Interviewer: What surface does this antibody Fv cover?

Designer: It covers strands, loops and a helical stretch of a DUF1093 domain-containing protein from Enterococcus. All structures and outcomes here are computed, not measured.

Interviewer: The target is MKRLSGFLFIIALLLGGYYLWYHQNYSTQEYYTKITTNGERINVAIKNGKETYPHYRYHLNAYNQKNEKKEVEFNSVDSVPLKKNAYLVLHINKKKGVIGWEEVKASKVPSIIINTLNHEASQQ

The starting binder, numbered sequentially along each chain, is VH: EVKLVESGEGLVKPGGSLKLSCAASGFPFSDYAMSWVRQTPEKRLDWVAYIDPSSRKIYYADTVKGRFTISRDNARNTLYLQMSSLKSEDTAMYYCTRSLFQNPRSGMAVWGTGTTVTVSS VL: DIVMTQSQKFMSTSVGDRVSVTCKASQNIEDYLAWYQQKSGQSPKVVIYSADIRYSGVPDRFTGSGSGTDFTLTISNVQSEDLAEYFCHQYYDSSSTFGGGTKLEIK

This is the structural model for those sequences.
């Protein structure tokens, strides 16, 4: 009786864990960051390598609503760097990384996260 | 609430002109790319035009190049489609769409309610 | 232009079944593919983007898969409210294009 109940409980935990892991592969989680650098200028090939255009690459710390840290990398879109000191929400997929981003007002950043981001910015 | 509401529906003769508007609310309009997509009477979806946030990158479907002009007024949160030299093939429900994210190549996530353009003799 | 082909125009299924809607691109589009659901009298709504990422609020019975040229939208445990037309859409290049649509009937 007790050994069978313990076995079923462990099986339920494994199934629950697999379900959560599986679901995360098909969704995104929100992380917040602050643009604290000018970005690294890089040249990206376009038109099958016939032309290159400058982009800006960012390597930053980003935080979720539990204030868990993730190092992220993403590029600007145009030949223009992102606005310094702007706050972004990043949409991050477990397998694919940063899928997209949106600029947000400081008031839309969770208070625990904005304090962390501003503290880090002041250390630089 | 994010909303897109198209207007400017009309019945026009071939060769005529019509201007569509799309009123946007509930999001910072000036930060998102916008598109026009039309749905023909046969229910086929055809992308028509694209405009980035600053109007620097503008693209048209080959079928409308030279006849249609997409534009935006970021101060009024409004997207436009000026149509001229209209053909019967332009008969469709016209939708205003917003990009999913602010980065490029993010797809279309928000669709308006649509406005009807009919081109017939 | 990149041609998006949905070879099945109509599909019929029953509540509780599993159905797959296919879409083929005429060239490699990586994972820049979305799936839209359109119910009668409504605007299209995004279901899947980036080939396999579920849009917020979409039930997990909807699954996108594939990359490159061959893409599938799978609906498991089909419900009556899944009666709609489904379109694939490539946003790989500046001239984005849609598939011809697949109308799902629930019987």
């Amino acid at each position: 009786m007790k050994r069978l109940s313990g076995f079923l409980f462990i099986i339920a935990l494994l199934l629950g864990g697999y379900y959560l892991w599986y679901h995360q592969n098909y969704s995104t989680q929100e992380y917040y960051t602050k643009i604290t650098t000018n970005g690294e200028r890089i040249n990206v090939a376009i038109k099958n390598g016939k032309e290159t255009y400058p982009h800006y690459r960012y390597h930053l710390n980003a935080y979720n609503q539990k204030n868990e840290k993730k190092e992220v990398e993403f590029n600007s879109v145009d030949s223009v760097p992102l606005k310094k000191n702007a706050y972004l929400v990043l949409h991050i997929n477990k397998k694919k990384g940063v899928i997209g981003w949106e600029e947000v007002k400081a008031s839309k950043v969770p208070s625990i996260i904005i304090n962390t981001l501003n503290h880090e910015a002041s250390q630089q | 609430e994010v909303k897109l509401v198209e207007s400017g529906e009309g019945l026009v003769k071939p060769g005529g002109s019509l201007k569509l508007s799309c009123a946007a609310s509930g999001f910072p309009f000036s930060d998102y790319a916008m598109s026009w997509v039309r749905q023909t009477p046969e229910k086929r979806l055809d992308w028509v035009a694209y405009i980035d946030p600053s109007s620097r990158k503008i693209y048209y479907a080959d079928t409308v190049k030279g006849r249609f002009t997409i534009s935006r007024d970021n101060a009024r949160n409004t997207l436009y489609l000026q149509m001229s030299s209209l053909k019967s093939e332009d008969t469709a429900m016209y939708y205003c769409t917003r990009s999913l994210f602010q980065n490029p190549r993010s797809g279309m996530a928000v669709w308006g309610t649509g406005t009807t353009v009919t081109v017939s003799s | 232009d990149i041609v998006m082909t949905q070879s099945q125009k109509f599909m019929s299924t029953s509540v509780g079944d599993r159905v797959s809607v296919t879409c083929k691109a005429s060239q490699n589009i990586e994972d820049y593919l979305a799936w839209y659901q359109q119910k009668s009298g409504q605007s299209p709504k995004v279901v899947i983007y980036s080939a396999d990422i579920r849009y917020s609020g979409v039930p997990d019975r909807f699954t996108g898969s594939g990359s490159g040229t061959d893409f599938t939208l799978t609906i498991s445990n089909v419900q009556s409210e899944d009666l709609a037309e489904y379109f694939c859409h490539q946003y790989y290049d500046s001239s984005s294009t849609f598939g011809g649509g697949t109308k799902l009937e629930i019987k």

The first mutant is heavy-chain K57R/P104D. Lys57 in CDR-H2 salt-bridges to target Asp78, and Pro104 in CDR-H3 rests on target Val77. Is predicted binding better or worse?

Designer: Better, so this becomes the parent sequence. Arg57 lies against target Tyr53 and hydrogen-bonds to Val77's backbone. Asp104 keeps the Val77 contact and adds a hydrogen bond to target His55. Either swap could be responsible.

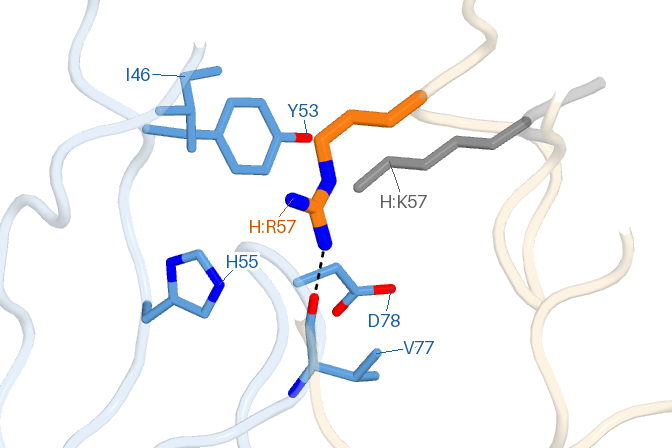
Heavy-chain K57R near Tyr53, Val77 and Asp78, with the old side chain gray, the new orange and target residues blue. Dashes in these pictures mark polar contacts in a single prediction; the description keeps to bonds found in a majority of the models.

Interviewer: Heavy-chain D104G replaces that His55 partner, and light-chain D93S alters a residue grazing target Lys47 and Asn48. Is the modelled association less stable?

Designer: Yes, much less. Gly104 only brushes Val77, and Ser93 has no lasting contact. Glycine cannot supply the His55 bond and may loosen the loop.

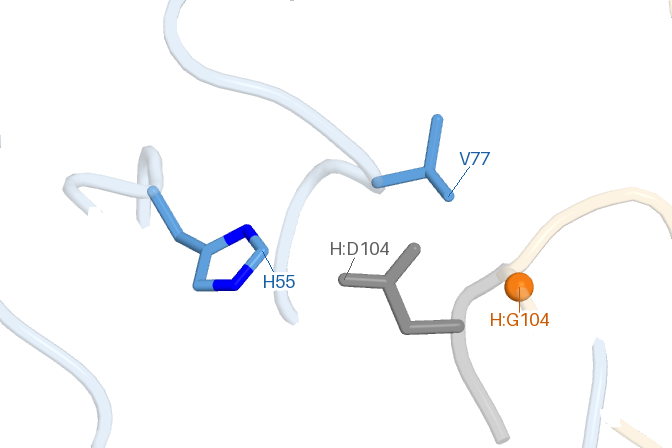
Heavy-chain D104G beside target His55 and Val77.

Interviewer: Take heavy-chain R57N/F101Y. Arg57 touches target Tyr53 and Val77, while Phe101 in CDR-H3 sits against target His91, Ile99, Gly100 and Glu102. Tighter or looser in the prediction?

Designer: Far looser. Tyr101 keeps those neighbours, but Asn57 hardly reaches Tyr53, and heavy-chain Asn103 and Asp104 lose hydrogen bonds. I suspect the shorter side chain at 57, though neither swap is isolated.

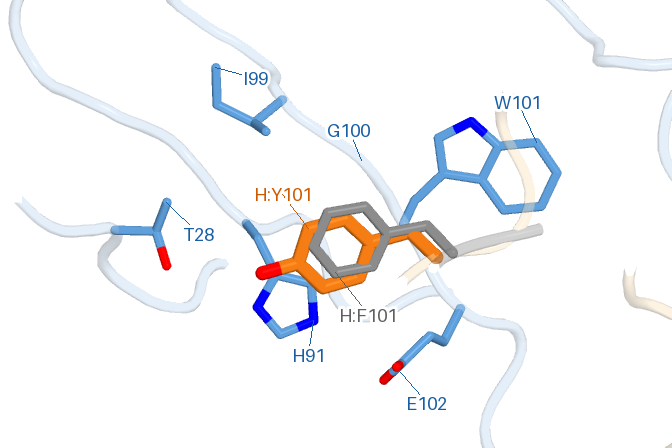
Heavy-chain F101Y among target His91, Ile99, Gly100 and Glu102.

Interviewer: Heavy-chain D104L changes the His55 partner, and light-chain S50D changes a CDR-L2 serine hydrogen-bonded to target Lys96. Does the predicted hold differ?

Designer: Yes, it weakens greatly, and no reliable pose emerges. Leucine's side chain cannot hydrogen-bond, and Asp50 might repel light-chain Asp31 and Asp52, which already pair with Lys96. Both are guesses.

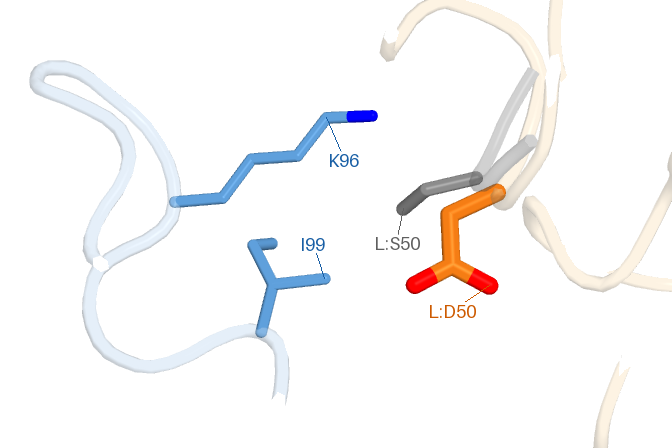
Light-chain S50D laid onto the parent's pose, near target Lys96 and Ile99.

Interviewer: Heavy-chain F101S replaces the ring on target His91 and Ile99, with light-chain S94D at a residue skimming target Lys47. What happens to computed binding?

Designer: It drops sharply, with no dependable placement for the binder. Serine probably leaves the ring's patch uncovered, although Asp94 may contribute.

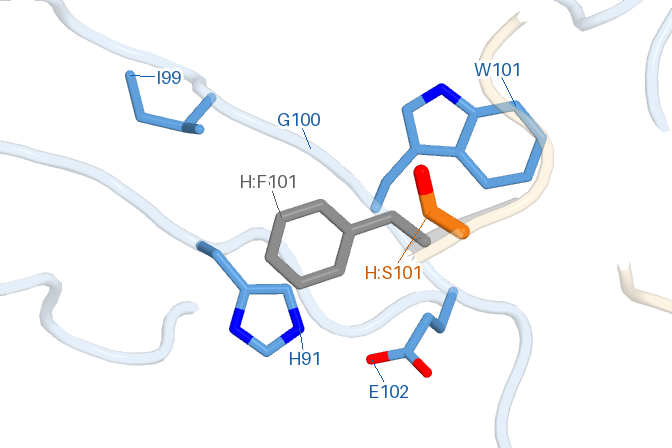
Heavy-chain F101S laid onto the parent's pose, by target His91, Ile99 and Glu102.

Interviewer: In heavy-chain Y59W/D104K, Tyr59 starts out just brushing target Ile46 and Lys47, and Asp104 bonds to His55. A predicted gain or loss?

Designer: A large loss. Trp59 finds no regular partner, Lys104 only grazes Val77, and heavy-chain Phe101 loses target Ile99. A positive charge likely suits His55 poorly, since lysine cannot accept its hydrogen bond.

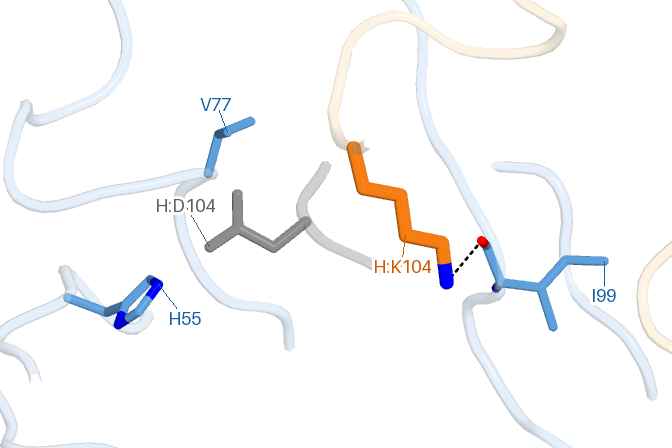
Heavy-chain D104K near target His55, Val77 and Ile99.

Interviewer: Heavy-chain D104T and light-chain S94T put threonines at the His55 partner and the residue skimming Lys47. Better or worse in the model?

Designer: Far worse. Thr104 rests on Val77 without bonding to His55, and Thr94 makes no consistent contact. Polarity alone seems insufficient at 104, though the swaps come paired.

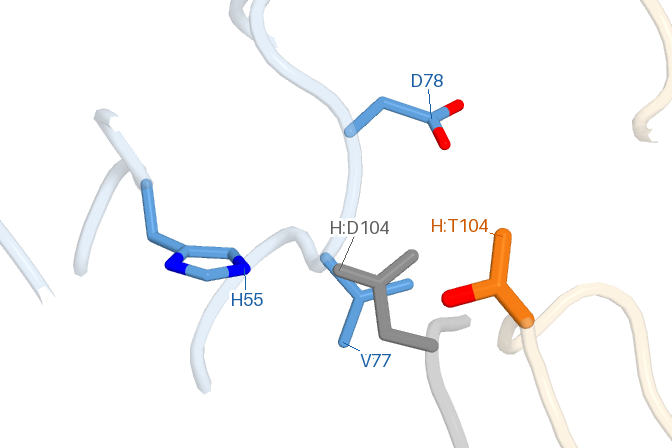
Heavy-chain D104T beside target His55, Val77 and Asp78.

Interviewer: Heavy-chain F101I changes the ring on His91 and Ile99, and light-chain Y92L changes one lightly touching target Asn48. Is the predicted complex less stable?

Designer: Yes, by a lot, and its pose is uncertain. Branched isoleucine may not cover the patch as a flat ring does, but Leu92 could share the blame.

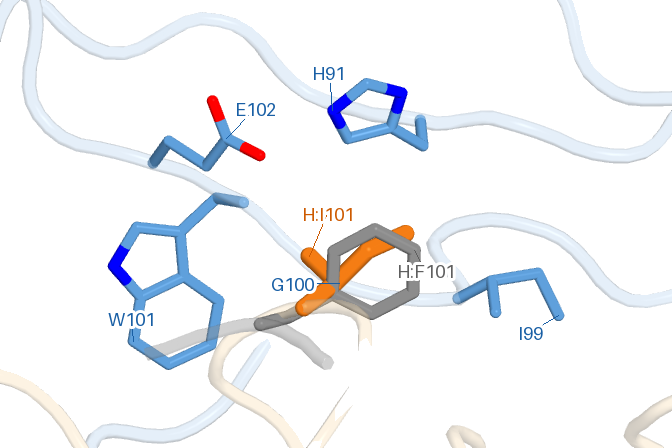
Heavy-chain F101I near target His91, Ile99 and Gly100.

Interviewer: Consider heavy-chain D52S/S54R in CDR-H2. Asp52 sits near the like-charged target Asp78, to which Ser54 hydrogen-bonds. Is the expected binding tighter or looser?

Designer: Tighter, making this the parent sequence. Ser52 hydrogen-bonds to Asp78, while Arg54 bonds to it through the backbone and lies against it and target Val80. Heavy-chain Arg56 gains a bond to Asp78's backbone, though Arg57 and Asp104 lose their Val77 contacts. Relieving repulsion and adding positive charge plausibly both help.

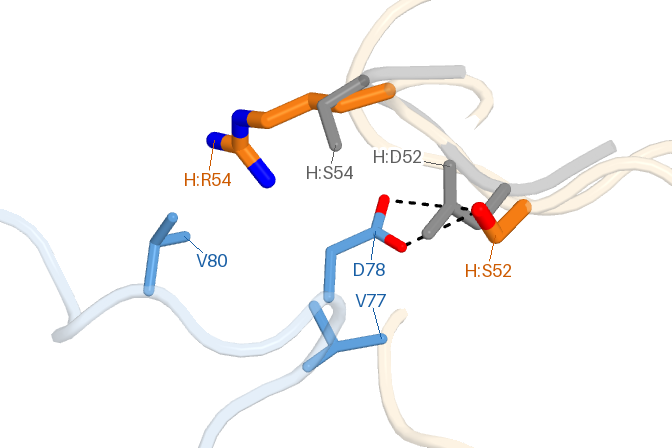
Heavy-chain D52S/S54R around target Val77, Asp78 and Val80.

Interviewer: With heavy-chain S55K/Y59L, the old serine grazes target Asp78 and the tyrosine now leans on target Lys47. Does the modelled hold change?

Designer: Not really, so the parent sequence stays. Lys55 remains marginal and Leu59 lets go of Lys47, suggesting that contact matters little.

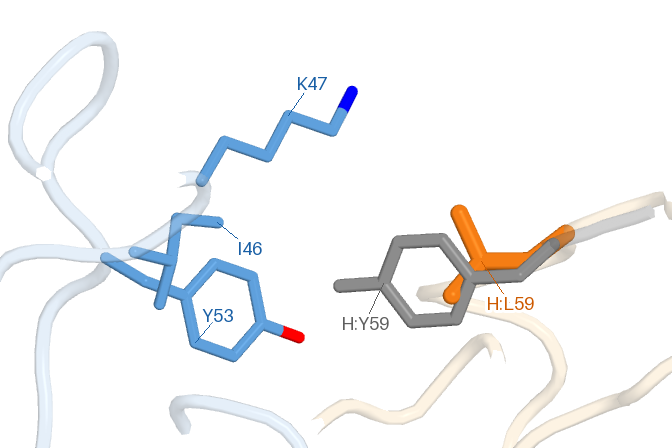
Heavy-chain Y59L near target Ile46, Lys47 and Tyr53.

Interviewer: Heavy-chain R56Y/Y59M replaces the arginine that lies along Asp78 and bonds to its backbone, plus the tyrosine on Lys47. What happens to predicted binding?

Designer: It stays put, and neither swap is kept. Tyr56 covers Asp78 and Val80, while Met59 just brushes Lys47. The ring's packing may offset the lost bond.

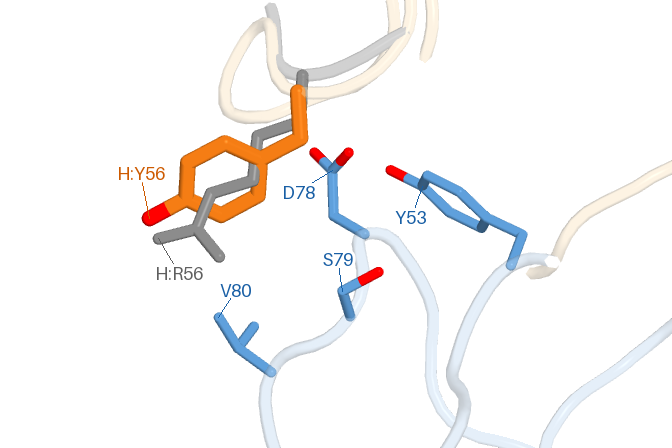
Heavy-chain R56Y beside target Asp78, Ser79 and Val80.

Interviewer: Heavy-chain R56S changes that same arginine, and light-chain Y92F the tyrosine grazing Asn48. A computed gain or loss?

Designer: A loss. Ser56 still touches and hydrogen-bonds to Asp78, but Phe92 has no persistent contact and heavy-chain Asp104 loses His55. Since tyrosine is tolerated at 56, bulk may matter more than charge there.

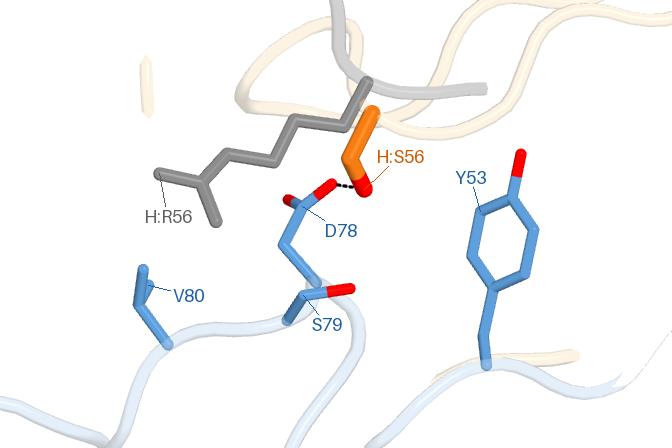
Heavy-chain R56S near target Tyr53, Asp78 and Val80.

Interviewer: In light-chain D31R/S50G, both old residues engage target Lys96, Asp31 by salt bridge and Ser50 by hydrogen bonds. Is predicted binding better or worse?

Designer: Worse. Arg31 presses a positive charge against Lys96, and Gly50 scarcely meets it. Repulsion and lost bonds are the likely causes.

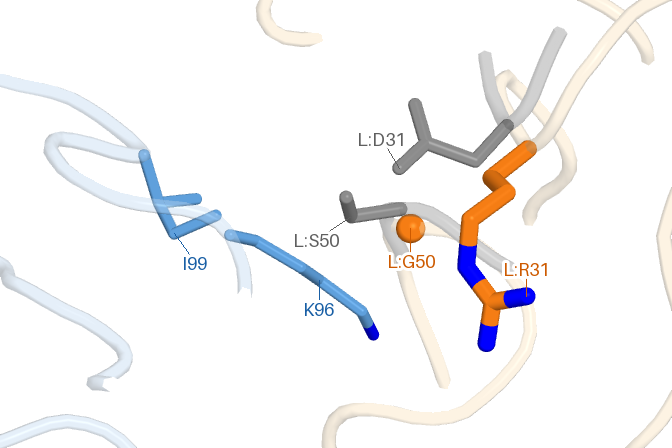
Light-chain D31R/S50G by target Lys96 and Ile99.

Interviewer: Heavy-chain R57Y/D104E alters the residues on target Tyr53 and His55. Does the modelled association become less stable?

Designer: No, it is about the same, and the parent sequence stands. Tyr57 contacts Tyr53 and Asp78 and hydrogen-bonds to target Ser79. Glu104 keeps the His55 bond and touches Val77. A large, flat group at 57 and a carboxylate at 104 appear sufficient.

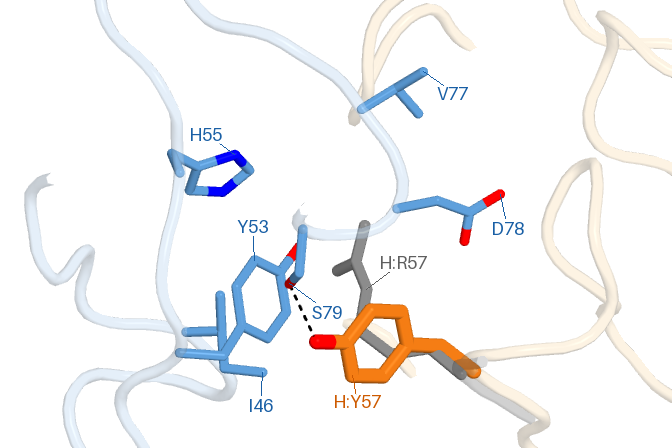
Heavy-chain R57Y among target Tyr53, Asp78 and Ser79.

Interviewer: Heavy-chain F101Y, at the ring on His91 and Ile99, now comes with light-chain E30R, at a residue with no steady partner. Tighter or looser, as predicted?

Designer: Neither, so it is not carried forward. Tyr101 preserves the ring's contacts and Arg30 stays unengaged. This points to R57N as the problem in the earlier F101Y mutant, although the parent sequence differs.

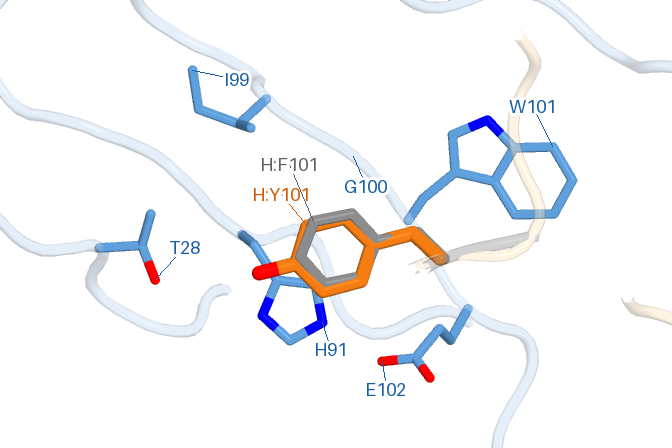
Heavy-chain F101Y near target His91, Ile99, Trp101 and Glu102.

Interviewer: Which design comes out best?

Designer: Heavy-chain D52S/S54R/K57R/P104D, with the light chain unchanged. It is predicted to bind far better than the start, with a confident interface.

Its sequence is VH: EVKLVESGEGLVKPGGSLKLSCAASGFPFSDYAMSWVRQTPEKRLDWVAYISPRSRRIYYADTVKGRFTISRDNARNTLYLQMSSLKSEDTAMYYCTRSLFQNDRSGMAVWGTGTTVTVSS VL: DIVMTQSQKFMSTSVGDRVSVTCKASQNIEDYLAWYQQKSGQSPKVVIYSADIRYSGVPDRFTGSGSGTDFTLTISNVQSEDLAEYFCHQYYDSSSTFGGGTKLEIK

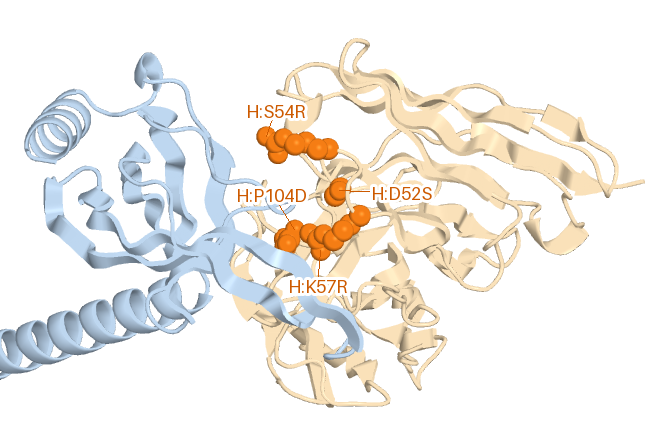
The final complex, with the target pale blue, the binder pale orange and changed side chains as orange spheres.

Interviewer: What does this target want from a binder?

Designer: With the caution that every swap comes paired, the predictions favor an aromatic ring at heavy-chain 101, over target His91 and Ile99, and an acidic side chain at 104, facing target His55. Between them, the unvaried Gln102 and Asn103 bond to the backbone of target Trp101.

Around target Asp78 and Tyr53, they favor heavy-chain Ser52 with Arg54, and arginine or tyrosine at 56 and 57. Target Lys96 suits light-chain Asp31, Ser50 and Asp52.

They argue against losing the ring at 101 or the carboxylate at 104, shrinking 56 or 57, and placing like charges beside Asp78 or Lys96.